# Side-chain swaps in a minibinder against a bacterial nucleotidyltransferase domain

An arginine on a strand of the target, a bacterial nucleotidyltransferase domain-containing protein, stood out for pairing with aspartates on the third helix of a 63-residue minibinder. The site also offered further arginines, an aspartate cluster and a hydrophobic patch. All structures and binding outcomes here were computed, and none was measured.

Target sequence: MTNSAIELDPKLNTNQITPELIDYIVQKIVDRFNPYQIILFGSQARGDAAPDSDLDLFIVQSGSGSNRQLRRELDMFLAGRHFPLDLIVRKPQEIELNLEDKNPFYIYHLFGEGKVLYEQARETA

Starting binder: SVRRKIKKFGEKIKEYMEEKGPEELTERQKRDYKKMLELMENLENLDPKDVYDQMVDLQWPPQ

The two are predicted to dock like this:
């Protein structure tokens, strides 16, 4: 992957998390990483964000690589921002196991309060 | 920030344990509580984002 650190994305150079910025970030992630889903959670999803609140995104990766490695790669890919970005990356089977275990984060915080911002089509022609 | 979320989780778990006690927890919850304490104790030596990432898969906080 060619690191874009040479040329930071000026659209990320802000401290204001707007719906337009969120849409841009989602598309930027989709174009490079092709995840299965991106889910907004936390205060932005609830609608009670303070000005200094984080942007919280949960990424359902389509690859078989390390979740931690992809999370760090995404963090670097979205460098140049002036707001906190909290990323969680998981594979589909890990999510299924946590739902079976009734993990409160997954049940209430993620799927109860969260908003699916992007989801791959389930069928191909 | 992630550090605030970590502290919030720790406070909720501490309050729950003081209110309920460990005898009311499942074995998974007891294990996860011990893991949470270990992460908090070592937070200064760990990347906070890695700590938070591990915490979301623990069966905590209870509802």

Each candidate was made from, and compared with, the best design so far, called the reference. Target residues are identified as such, and all others belong to the binder.

## 1. Pro61→Asp

Pro61, in the C-terminal loop, grazed target Pro104. For predicted binding, the swap was harmful. Asp61 found no steady partner, and backbone hydrogen bonds to target Asp54 and Asn103 disappeared, although Asp50 gained a salt bridge to target Arg72. Proline's rigidity may have organized the tail.

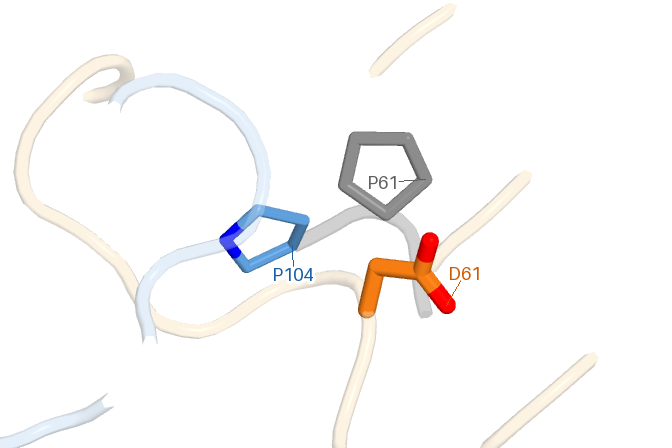
Pro61→Asp beside target Pro104, with the old side chain gray, the new one orange and the target blue. In every panel, a dashed line is a polar contact in that particular model; the discussion ignores those that don't recur across predictions.

## 2. Lys49→Arg and Asp57→Val

In helix 3, Lys49 paired with target Asp75 near target Arg81, while Asp57 paired with target Arg90 and hydrogen-bonded to target Asn103 and Tyr106. In modelled binding, this candidate was a large step backward. It could not be placed reliably. Losing the carboxylate was a plausible cause, though neither swap was isolated.

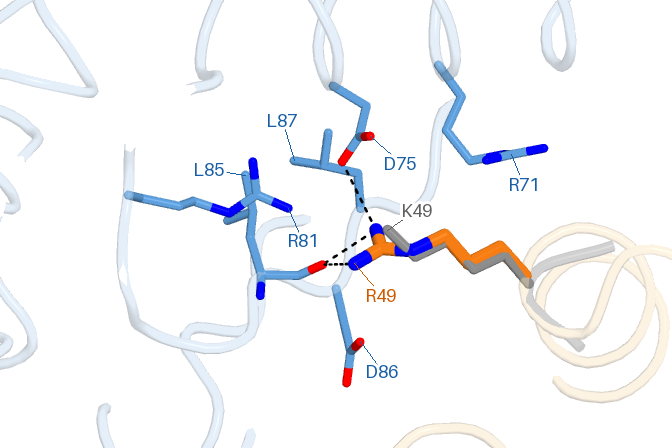
Lys49→Arg among target residues including Arg71, Asp75 and Arg81.

## 3. Gln63→Phe

The terminal Gln63 had no lasting target contact. The phenylalanine form was predicted to perform far worse than the reference. The binder adopted another pose, with Phe63 brushing target Phe41 and Phe105. The ring may have favored an alternative hydrophobic fit that offered little packing.

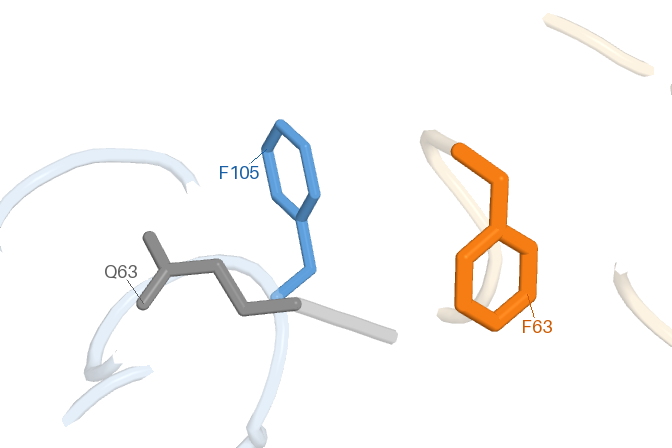
Gln63→Phe near target Phe105, with the old binder overlaid on the new pose.

## 4. Val2→Ile and Lys7→Met

In helix 1, Val2 lightly touched target Asp54 and Asp86, and Lys7 had no steady partner. The swaps seemed to leave predicted affinity about where it was, and were not kept. Ile2 skimmed target Asp86 and Met7 stayed unengaged, consistent with peripheral roles.

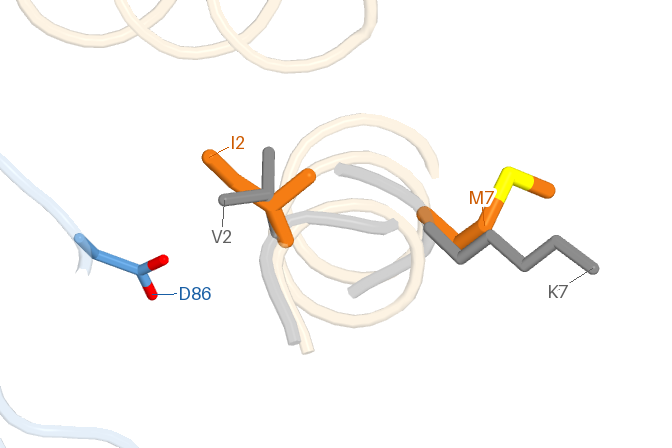
Val2→Ile and Lys7→Met with target Asp86.

## 5. Gln59→Ala

Gln59, in the tail, hydrogen-bonded to the backbone of target Asp101. With alanine, computed binding deteriorated. In a different pose, Ala59 lay against target Phe105 and made a backbone hydrogen bond to target Asn103. Removing the amide probably released a tether that had positioned the loop.

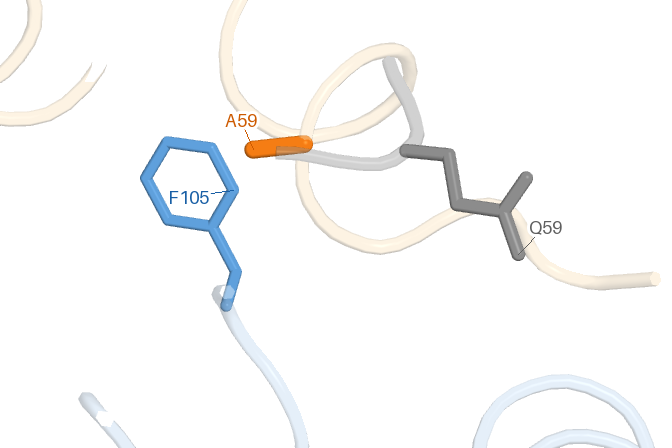
Gln59→Ala near target Phe105, with the old binder overlaid on the new pose.

## 6. Asp50→Gln and Leu58→Phe

In helix 3, Asp50 formed salt bridges with target Arg68 and Arg71, and Leu58 made a backbone hydrogen bond to target Asn103. Predicted affinity after the swaps was greatly reduced. Phe58 kept that bond, while Gln50 retained packing against target Arg68 and only hydrogen-bonded to target Arg71. Interactions elsewhere with target Asp54, Arg72 and Ile88 were lost. A neutral amide likely suited the arginines poorly, although the bulkier Phe58 could have contributed.

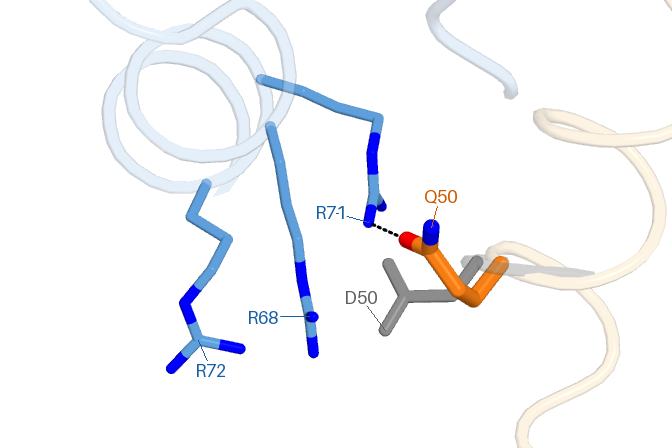
Asp50→Gln with target Arg68, Arg71 and Arg72.

## 7. Val2→Arg and Asp50→Pro

Val2 bordered target Asp54 and Asp86, while Asp50 engaged target Arg68 and Arg71. For modelled binding, the pair was severely harmful. No dependable pose emerged. Proline removed a charge and may have distorted helix 3, but the effect of Arg2 could not be separated.

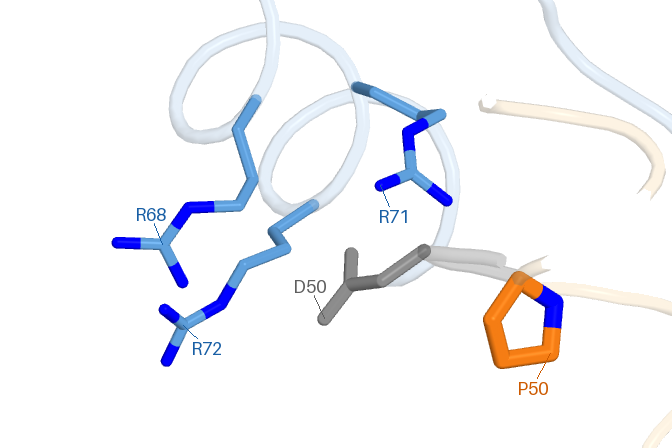
Asp50→Pro with target Arg68, Arg71 and Arg72.

## 8. Val2→Ile and Arg28→Lys

Val2 grazed target Asp54 and Asp86, and Arg28 in helix 2 formed a salt bridge with target Asp101. In predicted binding, this candidate was an improvement and became the reference. Ile2 kept the light contacts, Lys28 only just reached target Asp101, and Asp57 gained a hydrogen bond to target Asn98. A subtle repositioning may have helped. Candidate 4 hinted that Ile2 was not sufficient, but it also carried Met7.

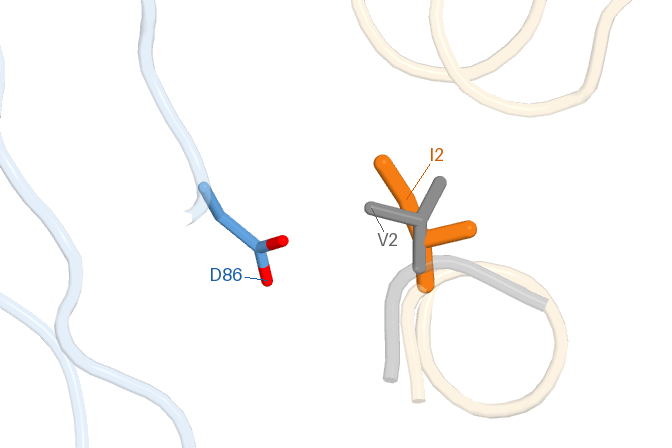
Val2→Ile beside target Asp86.

## 9. Ser1→Tyr and Asp57→Tyr

The N-terminal Ser1 brushed target Asp54, while Asp57 paired with target Arg90 and hydrogen-bonded to target Asn98, Asn103 and Tyr106. The double-tyrosine form was predicted to perform far worse than the reference. Its placement was uncertain. A bulky neutral ring probably could not sustain the Asp57 network, though Tyr1 may also have interfered.

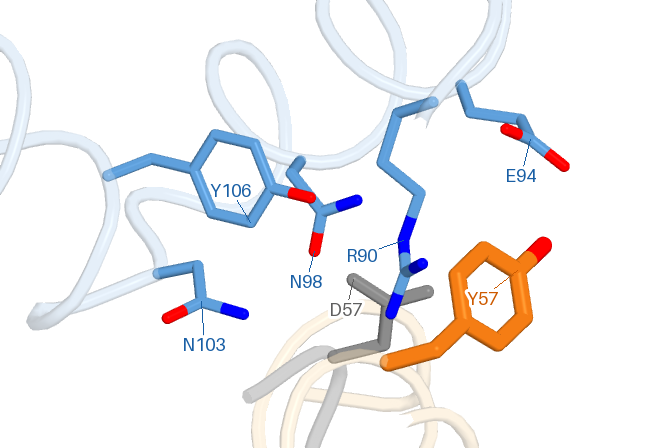
Asp57→Tyr among target residues including Arg90, Asn98, Asn103 and Tyr106.

## 10. Ile2→Arg and Asp47→Tyr

Ile2 skimmed target Asp54 and Asp86, and the loop residue Asp47 skimmed target Arg72. The swaps appeared to leave expected affinity much lower. No reliable pose remained, and such light contacts did not explain the loss. Both candidates carrying Arg2 fared badly despite the nearby target aspartates, but each included another swap.

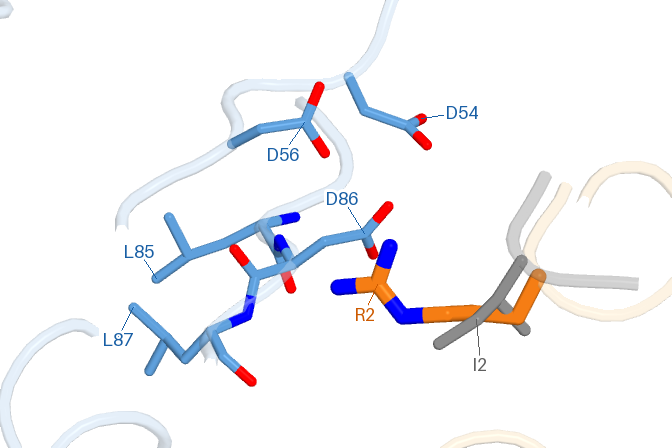
Ile2→Arg overlaid on the earlier pose, near target Asp54, Asp56 and Asp86.

## 11. Pro61→Ile

Pro61 still made glancing contact with target Pro104. With isoleucine, computed binding deteriorated sharply. The binder had no well-defined placement. Since charged and hydrophobic replacements both did poorly, proline's backbone constraint was the likelier asset.

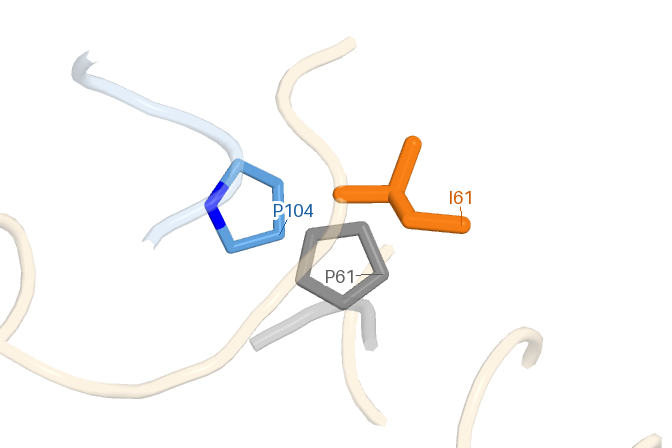
Pro61→Ile beside target Pro104.

## 12. Asp32→Lys and Glu38→Ser

Neither of these helix 2 residues touched the target consistently. Predicted affinity after the swaps was improved, and both were carried forward. Lys32 formed a salt bridge with target Asp101, while Ser38 stayed free. Val56 gained packing against target Tyr106, and Gln59 against target Pro104, as hydrogen bonds from positions 57–59 to target Asn103 and Asp101 lapsed. Charge reversal near an acidic residue plausibly helped, though the swaps were not tested separately.

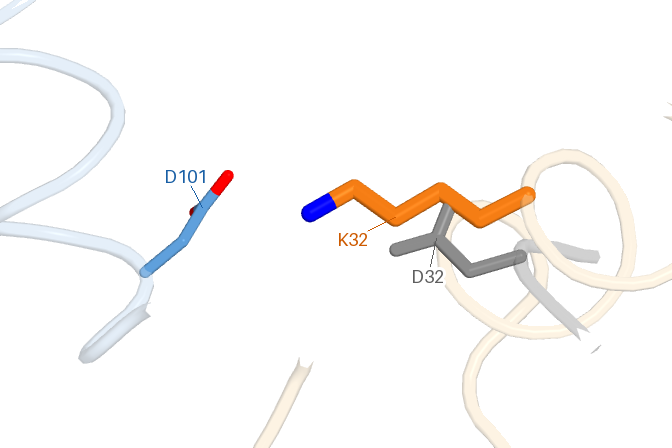
Asp32→Lys beside target Asp101.

## 13. Tyr52→Leu and Leu58→Gln

In helix 3, Tyr52 rested against target Ile88, and Leu58 grazed target Asn103. For predicted binding, the pair was very harmful. Leu52 made no steady contact, whereas Gln58 kept a marginal one. Leucine probably lacked the ring's reach toward the hydrophobic patch, although Gln58 might also have unsettled the binder.

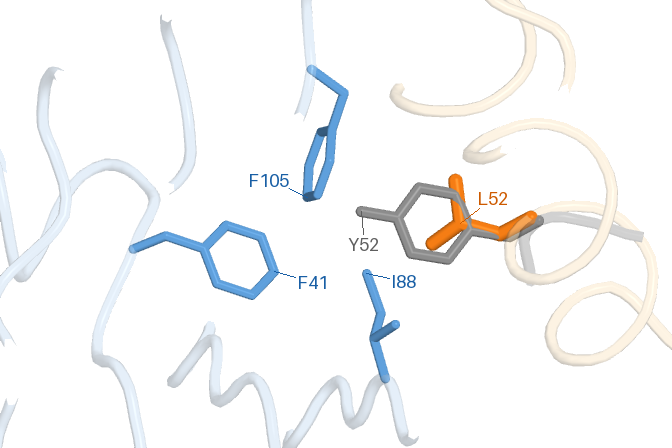
Tyr52→Leu with target Phe41, Ile88 and Phe105.

## 14. Lys5→Trp and Asp57→Met

Lys5, in helix 1, formed salt bridges with target Asp54, Asp56 and Asp86, while Asp57 engaged target Arg90, Asn98 and Tyr106. In modelled binding, this candidate was a major step backward. No convincing pose was found, presumably because complementary charges had been removed from separate parts of the interface at once.

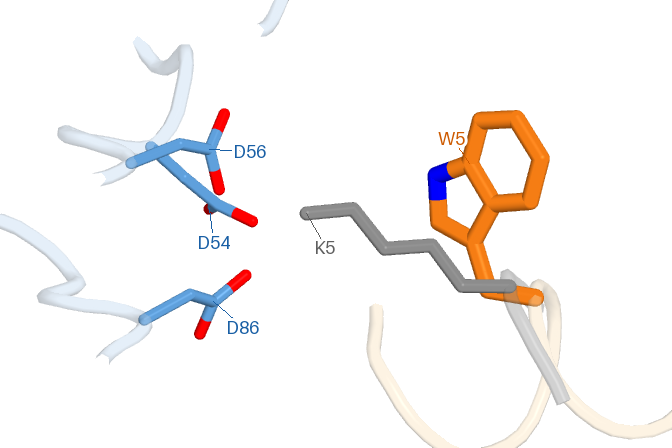
Lys5→Trp overlaid on the earlier pose, with target Asp54, Asp56 and Asp86.

## 15. Trp60→His

Trp60, in the tail, lightly touched target Pro104. The histidine form was predicted to perform far worse than the reference. His60 had no steady partner, and the pose shifted. Lys5 gained packing against target Asp54, and Phe9 against target Phe105 and His109, but Lys49 lost its salt bridge to target Asp75 and Asp50 its packing against target Arg68. The large indole may have supported the binder's own shape.

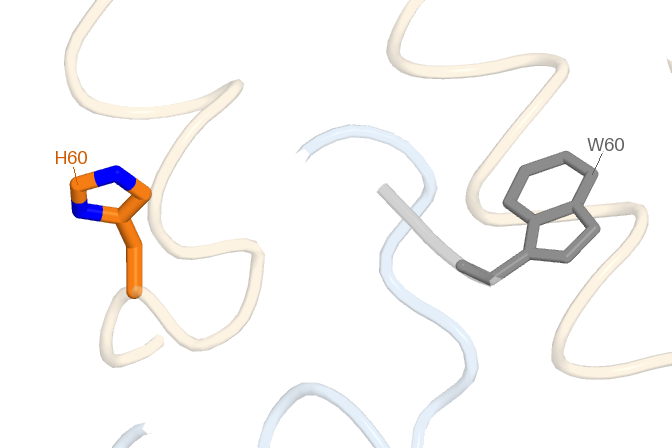
Trp60→His, with the old binder overlaid on the new pose and no target residue close enough to draw.

## 16. Lys5→Tyr and Lys28→Arg

Lys5 engaged the target's aspartate cluster, and Lys28 by now lay against target Asp101 in a salt bridge. The swaps seemed to leave predicted affinity far lower. The complex had no trustworthy pose. Because the starting design had accommodated Arg28, losing the charge at position 5 was the likelier cause.

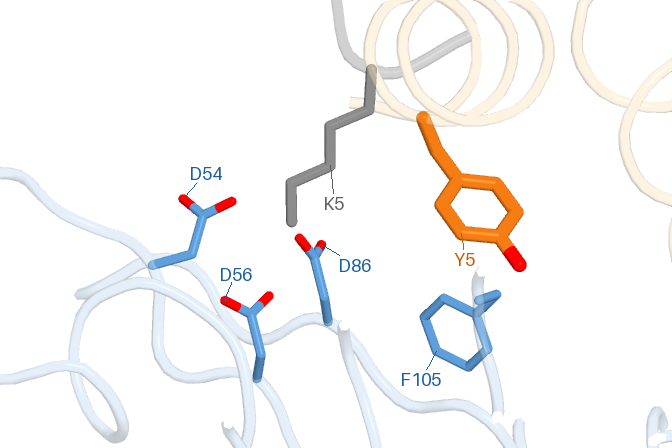
Lys5→Tyr with target Asp54, Asp56, Asp86 and Phe105.

## 17. Glu24→Asn

Glu24, in the loop before helix 2, had no persistent target contact. With asparagine, computed binding improved, and the swap was kept. Asn24 was likewise unengaged, so contacts did not explain the gain. Altered loop preferences or reduced negative charge were possibilities.

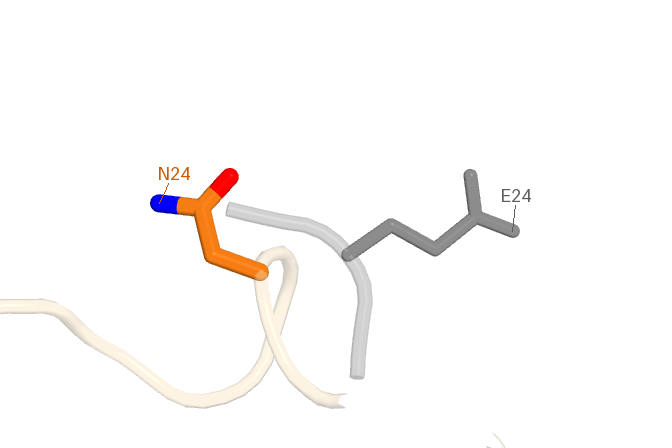
Glu24→Asn, with no target residue close enough to draw.

## The resulting design and the target's preferences

Candidate 17 was the overall best, with far better predicted binding than the start and a confidently modelled interface. It carried Val2→Ile, Glu24→Asn, Arg28→Lys, Asp32→Lys and Glu38→Ser.

Final binder: SIRRKIKKFGEKIKEYMEEKGPENLTEKQKRKYKKMLSLMENLENLDPKDVYDQMVDLQWPPQ

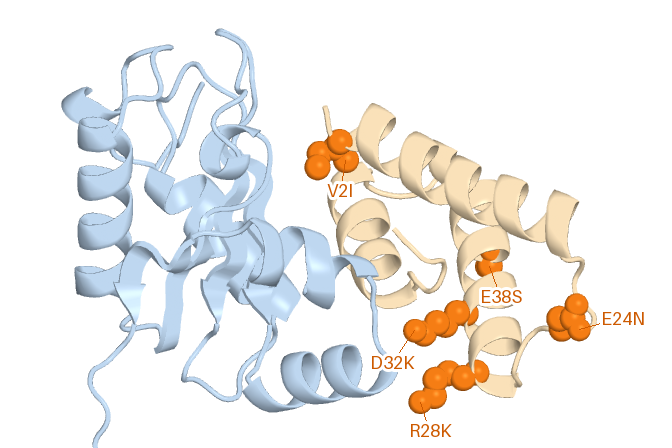
The final complex, with the target pale blue, the binder pale orange and side chains that differ from the start as orange spheres.

The predictions favored charges matched to each part of the site. Lys5 faced target Asp54, Asp56 and Asp86, Lys28 met target Asp101, and Lys49 met target Asp75. Lys32 was retained, although its salt bridge was not among the final contacts. Carboxylates suited position 50, against target Arg68 and Arg71, and positions 53 and 57, against target Arg90, with Asp57 also hydrogen-bonding to target Asn98 and Tyr106.

For packing, the favored design placed aromatic Tyr52 on target Ile88, compact Val56 on target Ile88, Phe105 and Tyr106, and Ile2 against target Asp86. In the tail, Gln59 and Gln63 lay against target Pro104 and Tyr108, respectively.

The predictions disfavored every candidate that neutralized position 5, 50 or 57 or shortened Tyr52, although each carried a second swap. Single swaps argued more directly for preserving Gln59, Trp60, Pro61 and Gln63, even where their contact with the target was slight.